Mutations in a nanobody designed against a Microbacteriaceae mRNA interferase

Target sequence: MRRGDVVAVRPDPAEPGEASKTRPCLVVSNDGANEAATTMGRGTITIVPVTTNVANARGEFQVLVSDGEALEAMGLTSTSKVQAEQVRTVSVERLAGIRGAAPGWVMQQVDHALRFHLSL

Starting nanobody (VHH) sequence: DVQLVESGGGLVQPGGSLRLSCAASGDIFNISFNGWYRQAPGKQRELVATILAGGMRLYADSVKGRFTISRDNAKNTVYLQMNSLRPEDTAVYYCNAVWRGSSYRSRVYWGQGTLVTVSS

Backbone model:
């Protein structure tokens, strides 16, 4: 699992009726941390959520993805936004699979949004 | 370019077993296998099992304890061992992988699918 992978993440807390429901999230933690967590089967990675609720997209905090090739590469079916301001850690136990990977130009925009959000 | 070829599908009785294979060819040095998906008639494609680069294995709740994903790096092949098969496991099974090229290019490759039918 690498930085820029799009992963399916279970809700927290998981509801019995929603145990199989997942949301796409973009991995933004470094590859060394990702490898350590996934090798041990324990620990956390850092993600930003992806949503199809694209209303009120906040351009400095969020990345809109509408390009068909990018959506396909990311395993997304419709126009989506990457919510960099909602960056968080998740337990690797919540991972339900890899859906795809973001292209480099998407990651460059996500990097910018993260720096903006975190004042880096 | 990458090609993924699934094999091992067929007709099996409830309670039976099958082993699916997904072999990669082409530009295999830049790929990471994600895992296995399935699509039943009239349903959306769903994740079945994934294997992360660190070796962590993840399963849909509906197949936990019955299915096992494994990887043979020497053969560039992932496997899905399916035990205690049920009629609801009837689907076309797909594998996928992420290819990552130079200059931040990425692409998801899918196999053609292999049909699994579980019926008496």

Residues were numbered sequentially along each chain, not by an antibody scheme. In the starting model, the nanobody's CDR2 and nearby framework covered the target's L95–I98 strand, helical T38 and loop residue R10. CDR3 reached the target's R2, D5, A73, G100, A101 and G104. All structures and binding effects described here were computed, not measured. Each round mutated the best design so far, the incumbent, which was replaced only when a variant improved on it.

Round 1 combined L58G, Y59L, R107Y and V108K. Binder L58 had rested on target L95 and A96, Y59 had bonded through its backbone to target R10, R107 had grazed target E69, and V108 had met target A73. Introducing these mutations lowered the predicted affinity. No reliable pose emerged, though removing the leucine side chain may have cost nonpolar contact.

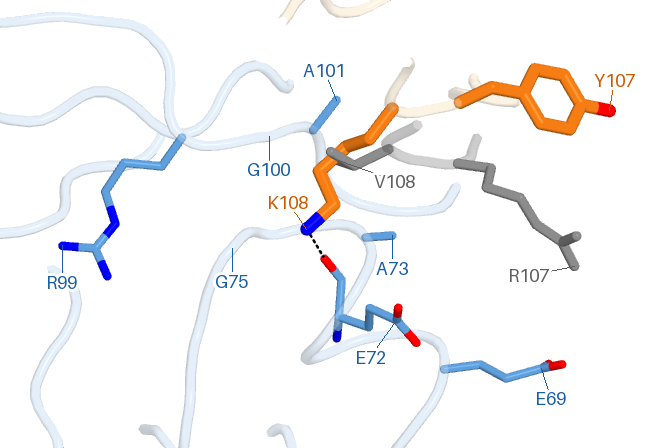
V108K and R107Y near target E69, A73 and R99, with old side chains gray, new ones orange and target residues blue. Dashes in these pictures mark polar contacts in a single prediction; the discussion ignores those that don't recur across predictions.

Round 2 tested S32I, A53S, Y59H and R100K. Besides the Y59 bond, these involved binder S32, with no steady partner, A53, which brushed target M1, and R100, which formed a salt bridge with target D5 beside the like-charged R2. Predicted binding trailed that of the incumbent. The pose was uncertain, so no single mutation could be blamed.

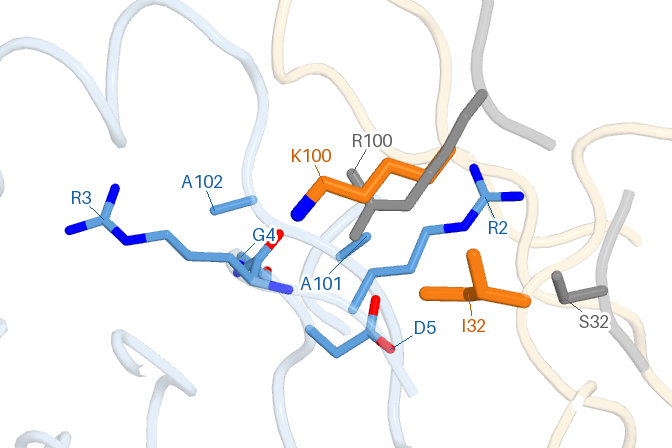
R100K and S32I near target R2 and D5, with the variant laid onto the earlier pose.

Round 3 made N34Q, L58D and Y104H. Binder N34 had touched target I98, L58 had covered target L95 and A96, and Y104 had shared a backbone hydrogen bond with target G104. Relative to the incumbent, the variant was a poorer binder in the prediction. Its placement was unresolved, but a carboxylate plausibly suited that nonpolar strand badly.

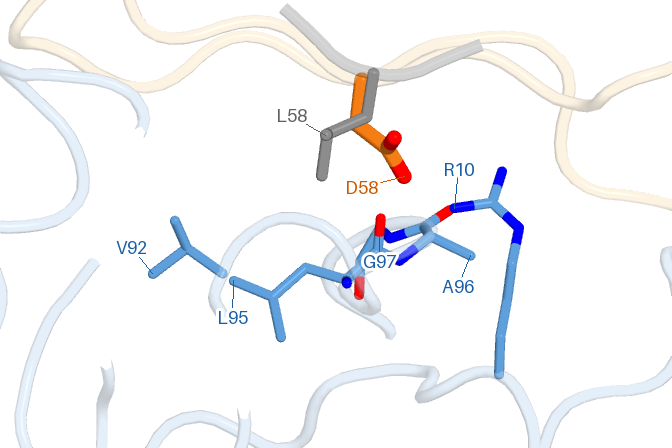
L58D near target L95 and A96, with the variant laid onto the earlier pose.

Round 4 made R100Y alone, replacing the arginine beside target R2 and D5. Modelling suggested essentially unchanged binding, and the mutation was not kept. The tyrosine lay against both residues and hydrogen-bonded to D5, while binder V108 gained contact with target G100. The new bond and relief of charge repulsion may have offset the lost salt bridge.

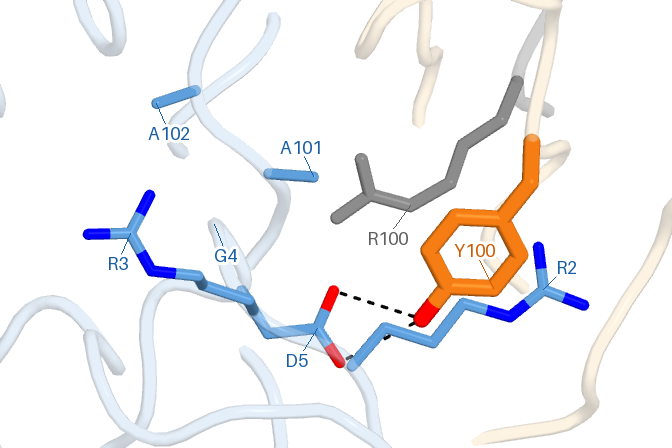
R100Y beside target R2 and D5.

Round 5 combined N34D, R100H and V108T, at residues that had contacted target I98, R2 and D5, and A73, respectively. This variant was expected to bind more weakly than the incumbent. No dependable pose was found, although added polarity beside target I98 and A73 may have been unfavorable.

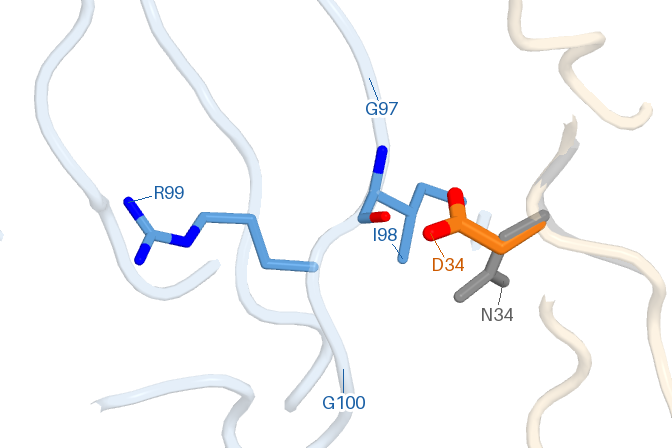
N34D near target I98, with the variant laid onto the earlier pose.

Round 6 altered CDR2 with L52V, G54T and M56Y. Binder L52 had lain on target T38 and I98, G54 had skimmed target T38 and T39, and M56 had fitted against target T38, G41 and V92. The mutations reduced the computed affinity and left the pose in doubt. A shorter side chain at 52 and a rigid ring at 56 may have matched this surface poorly.

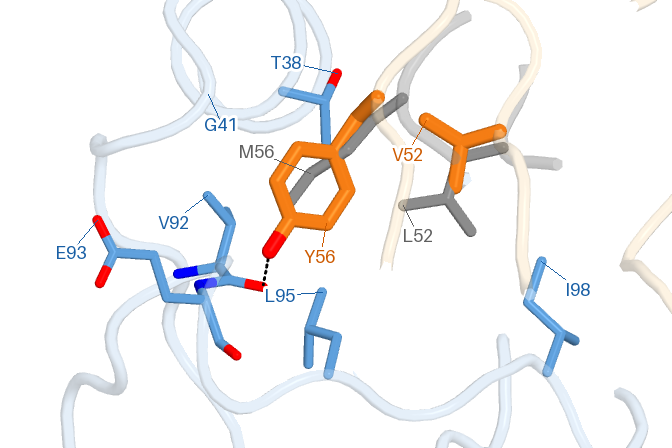
M56Y and L52V near target T38, V92 and I98.

Round 7 tested A53Y, G54N, M56T and R100K, changing the light contacts with target M1 and T39, the packing around target V92 and the bridge to target D5. Modelled binding fell short of the incumbent's. Without a trustworthy pose the cause stayed open, though threonine offered less nonpolar reach than methionine.

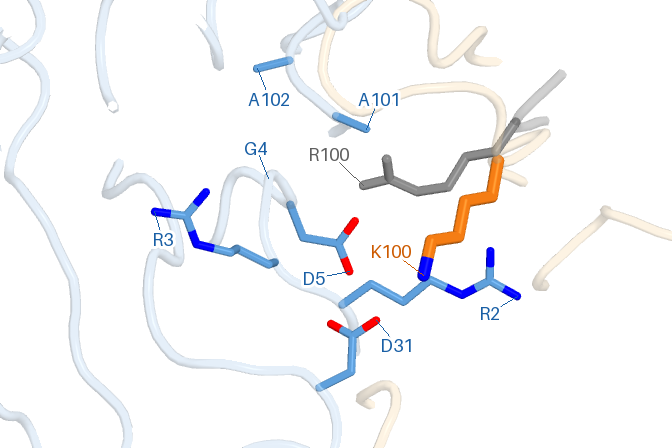
R100K near target R2 and D5, with the variant laid onto the earlier pose.

Round 8 made T50N, M56P and S106T. Binder T50 had sat on target G97, M56 had reached target V92, and S106 had hydrogen-bonded to the backbone of target A101. The result was predicted to be a poorer binder than the incumbent. It adopted no clear pose; proline may have distorted CDR2.

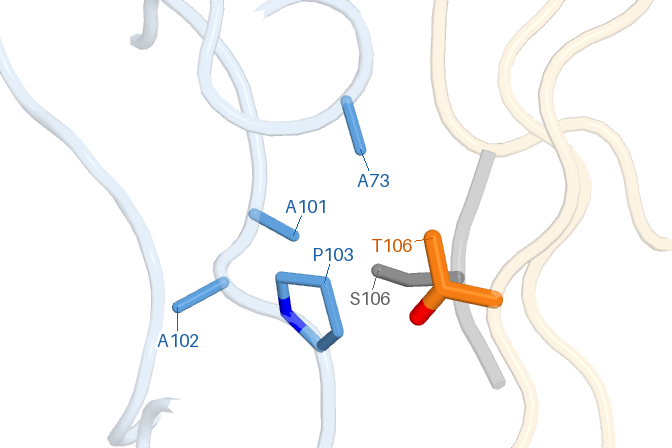
S106T near target A73 and A101.

Round 9 combined S32T, A53V and Y104N. Of the original residues, only Y104, against target G104, had made a substantial contact. The calculation suggested similar binding, so the incumbent stayed. Binder T32 remained unengaged, V53 still grazed target M1, and N104 preserved both the packing and the backbone bond with target G104. The aromatic ring seemed dispensable in this pose.

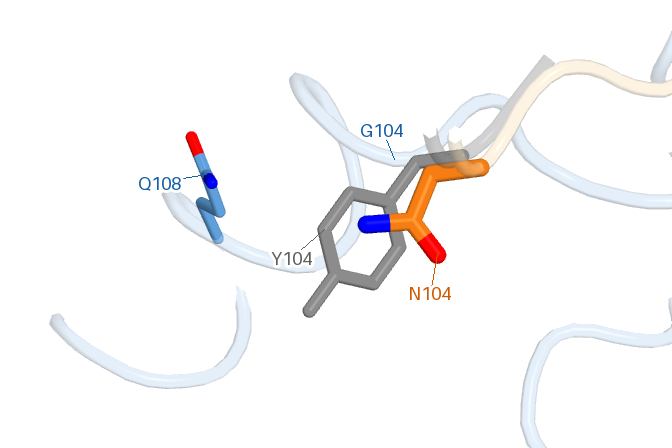
Y104N near target G104 and Q108.

Round 10 tested L52F, A53V, G54L and Y59S, at residues facing target I98, M1, T38 and R10, respectively. One would expect this variant, from its model, to bind less tightly than the incumbent. The pose was unreliable. A53V had been tolerated in round 9, so the other changes were likelier causes, perhaps through crowding near target T38.

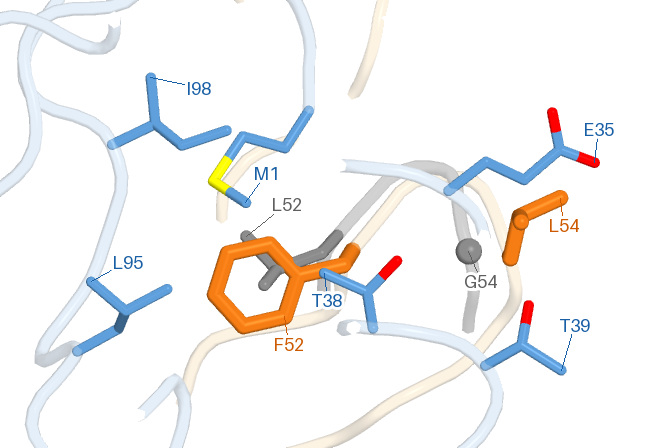
L52F and G54L near target T38, T39 and I98.

Round 11 made G54Y, Y104F and V108S, where the binder had brushed target T38 and T39 and packed against target G104 and A73. Introducing them lowered the predicted affinity, and no convincing pose resulted. Since position 104 had accepted a greater change, bulk at 54 or lost nonpolar contact at 108 seemed more plausible explanations.

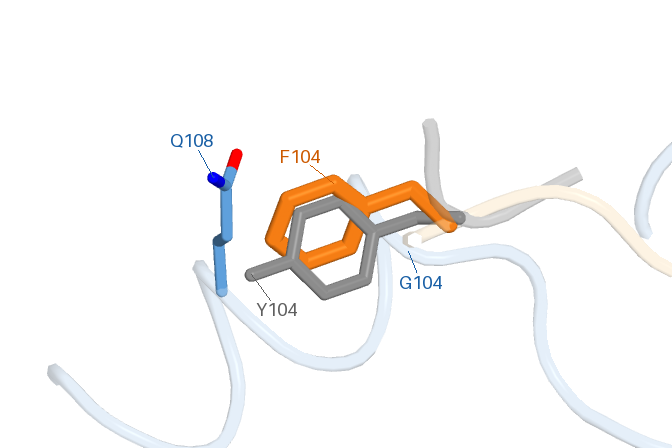
Y104F near target G104 and Q108.

Round 12 combined M56L, V98L and V108L. Binder M56 had contacted target T38, G41 and V92, V98 target G100, and V108 target A73. Predicted binding surpassed that of the incumbent, and all three were carried forward. Binder L56 and L98 retained their partners, while L108 moved onto target R99. Binder S106 gained a hydrogen bond to the backbone of target A73, and L52 lost contact with target T38. The leucines may have filled the interface better, but their contributions were not separated.

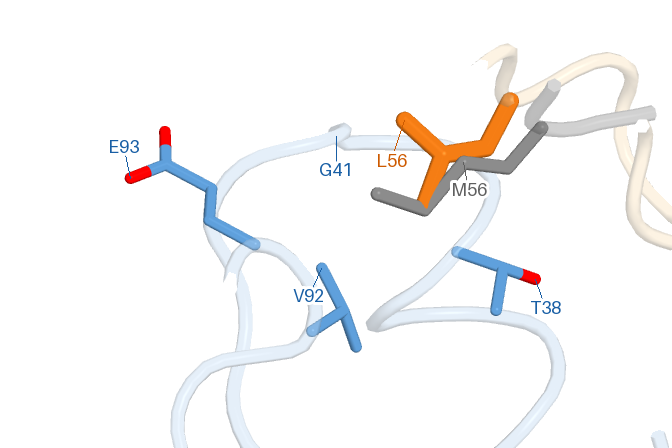
M56L near target T38, G41 and V92.

Round 13 tested N96W, L98V, R100K and L108M. Binder N96 had no steady partner, whereas the others had touched target G100, R2 and D5, and R99, respectively. Relative to the new incumbent, this was a far poorer binder by prediction. No firm pose was obtained; replacing two leucines while adding a bulky tryptophan may have disturbed CDR3.

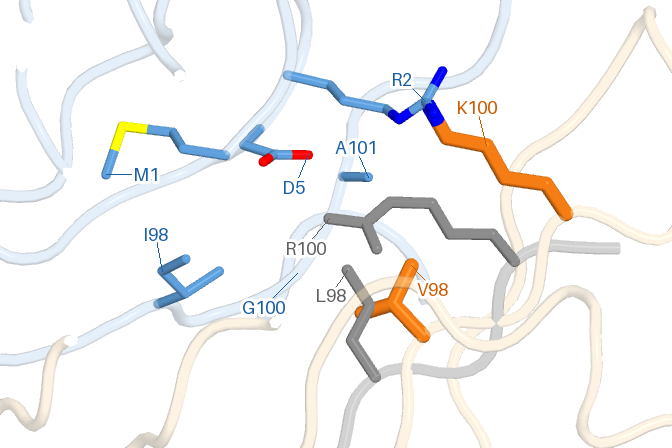
R100K and L98V near target R2, D5 and G100.

Round 14 made N34T, A53N and L58F. In the incumbent, N34 had lain on target G97 and I98 and bonded to the latter's backbone, A53 had formed a backbone hydrogen bond to target T38, and L58 had touched target L95. Modelling suggested poorer binding. Binder T34 kept only its packing on target I98, N53 merely grazed target M1, E35 and T38, and F58 shifted to target R10 and A96. The two lost hydrogen bonds probably outweighed a new contact between binder T50 and target G97.

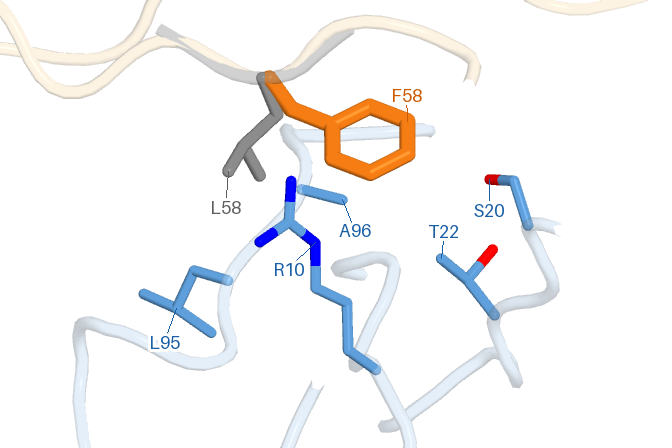
L58F near target R10, L95 and A96, with the old binder laid onto the new pose.

Round 15 made A53Q alone, at the residue whose backbone bonded to target T38. This variant was expected to bind more tightly, and it became the incumbent. The bond persisted, and binder L52 regained contact with target T38. Glutamine added no steady contact of its own, so it may have acted indirectly by settling CDR2.

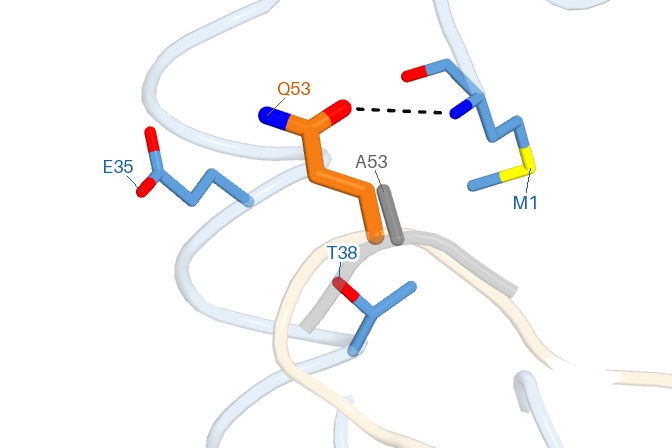
A53Q near target M1, E35 and T38.

Round 16 combined G54N, R57T, S103G and R105S. Binder G54 had lightly touched target T38 and T39, and S103 target P103 and G104; neither arginine had a steady partner. Introducing these mutations greatly raised the predicted affinity, and all were retained. Binder N54 hydrogen-bonded to target E35 and T38, G103 brushed target R2, and T57 and S105 remained free. The pose shifted: binder F33 met target I98 and G100, L47 moved from target A96 to G97, and N34 released target I98. The new bonds and the reduced positive charge near an arginine-rich site may both have helped. G54N had also appeared in the weaker round 7 variant, so any benefit depended on its context.

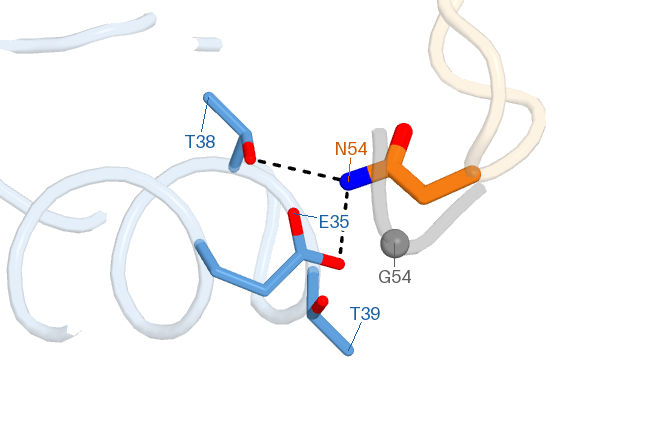
G54N beside target E35, T38 and T39.

Round 17 tested S32D, F33R, S106R and L108P. The serines had only grazed target R2 and A101, respectively, while F33 had packed against target I98 and G100, and L108 against target A73 and G100. Computed binding fell far below the incumbent's, with no credible pose. Exchanging two nonpolar contacts for a charge and a proline was a likely contributor.

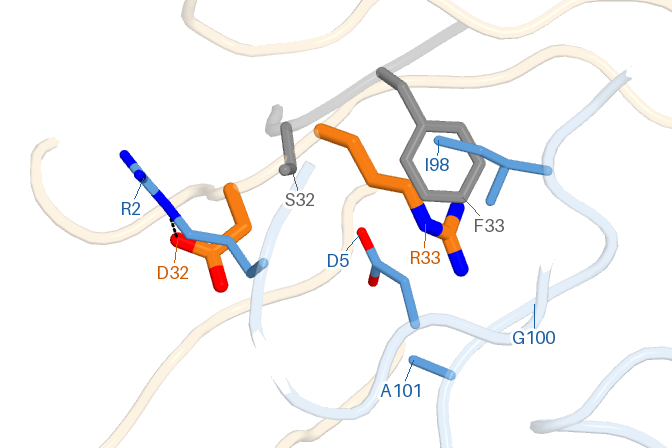
F33R and S32D near target R2, I98 and G100.

Round 18 made L56Q, L98V and Y104I. Binder L56 had rested on target T38 and L98 on target A101, while Y104 had come to lie against target R3, G104 and M107, hydrogen-bonding to R3. The variant was predicted to be a much poorer binder than the incumbent. Binder Q56 only skimmed target T38 and T39, V98 still met target A101, and I104 made just a backbone bond with target G104. Binder F33 and L52 also lost contacts, while N34, Y37 and N54 gained some. Lost packing probably dominated, and the tyrosine may have mattered more in this pose than in round 9.

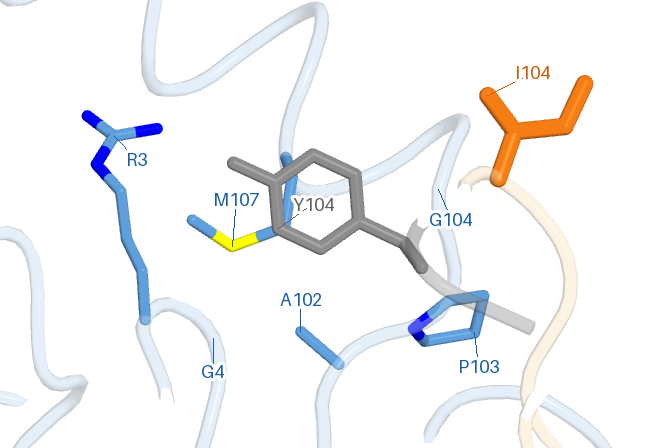
Y104I near target R3, G104 and M107.

The best design overall came from round 16 and carried A53Q, G54N, M56L, R57T, V98L, S103G, R105S and V108L. It was predicted to bind far better than the starting nanobody, with a confidently modelled interface.

Final sequence: DVQLVESGGGLVQPGGSLRLSCAASGDIFNISFNGWYRQAPGKQRELVATILQNGLTLYADSVKGRFTISRDNAKNTVYLQMNSLRPEDTAVYYCNALWRGSGYSSRLYWGQGTLVTVSS

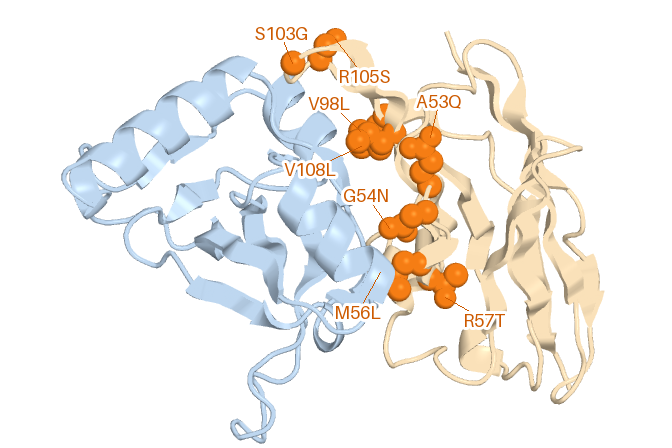
The final complex, with the target pale blue, the binder pale orange and side chains differing from the start as orange spheres.

The predictions favored nonpolar coverage of target L95–A101 by binder F33, L47, L52, L58 and L98, with L108 against target A73 and G100, and binder Y37 and T50 hydrogen-bonding to the backbone of target R99 and I98. At the target's E35–T38 helix, they favored leucine at binder position 56, a small hydrogen-bonding amide at 54 and glutamine at 53, the only substitution shown to help on its own. Polar contacts completed the interface: binder D61 and the Y59 backbone met target R10, Y104 engaged target R3, and R100 paired with target D5, where tyrosine had served about equally in the starting design.

The predictions disfavored combinations that put charged, polar or proline residues at binder positions 33, 56, 58 or 108, placed bulky side chains at 54, or gave up hydrogen bonds to target T38 and I98 without replacement. Because most mutations were tested in groups, these preferences remained inferences about individual positions.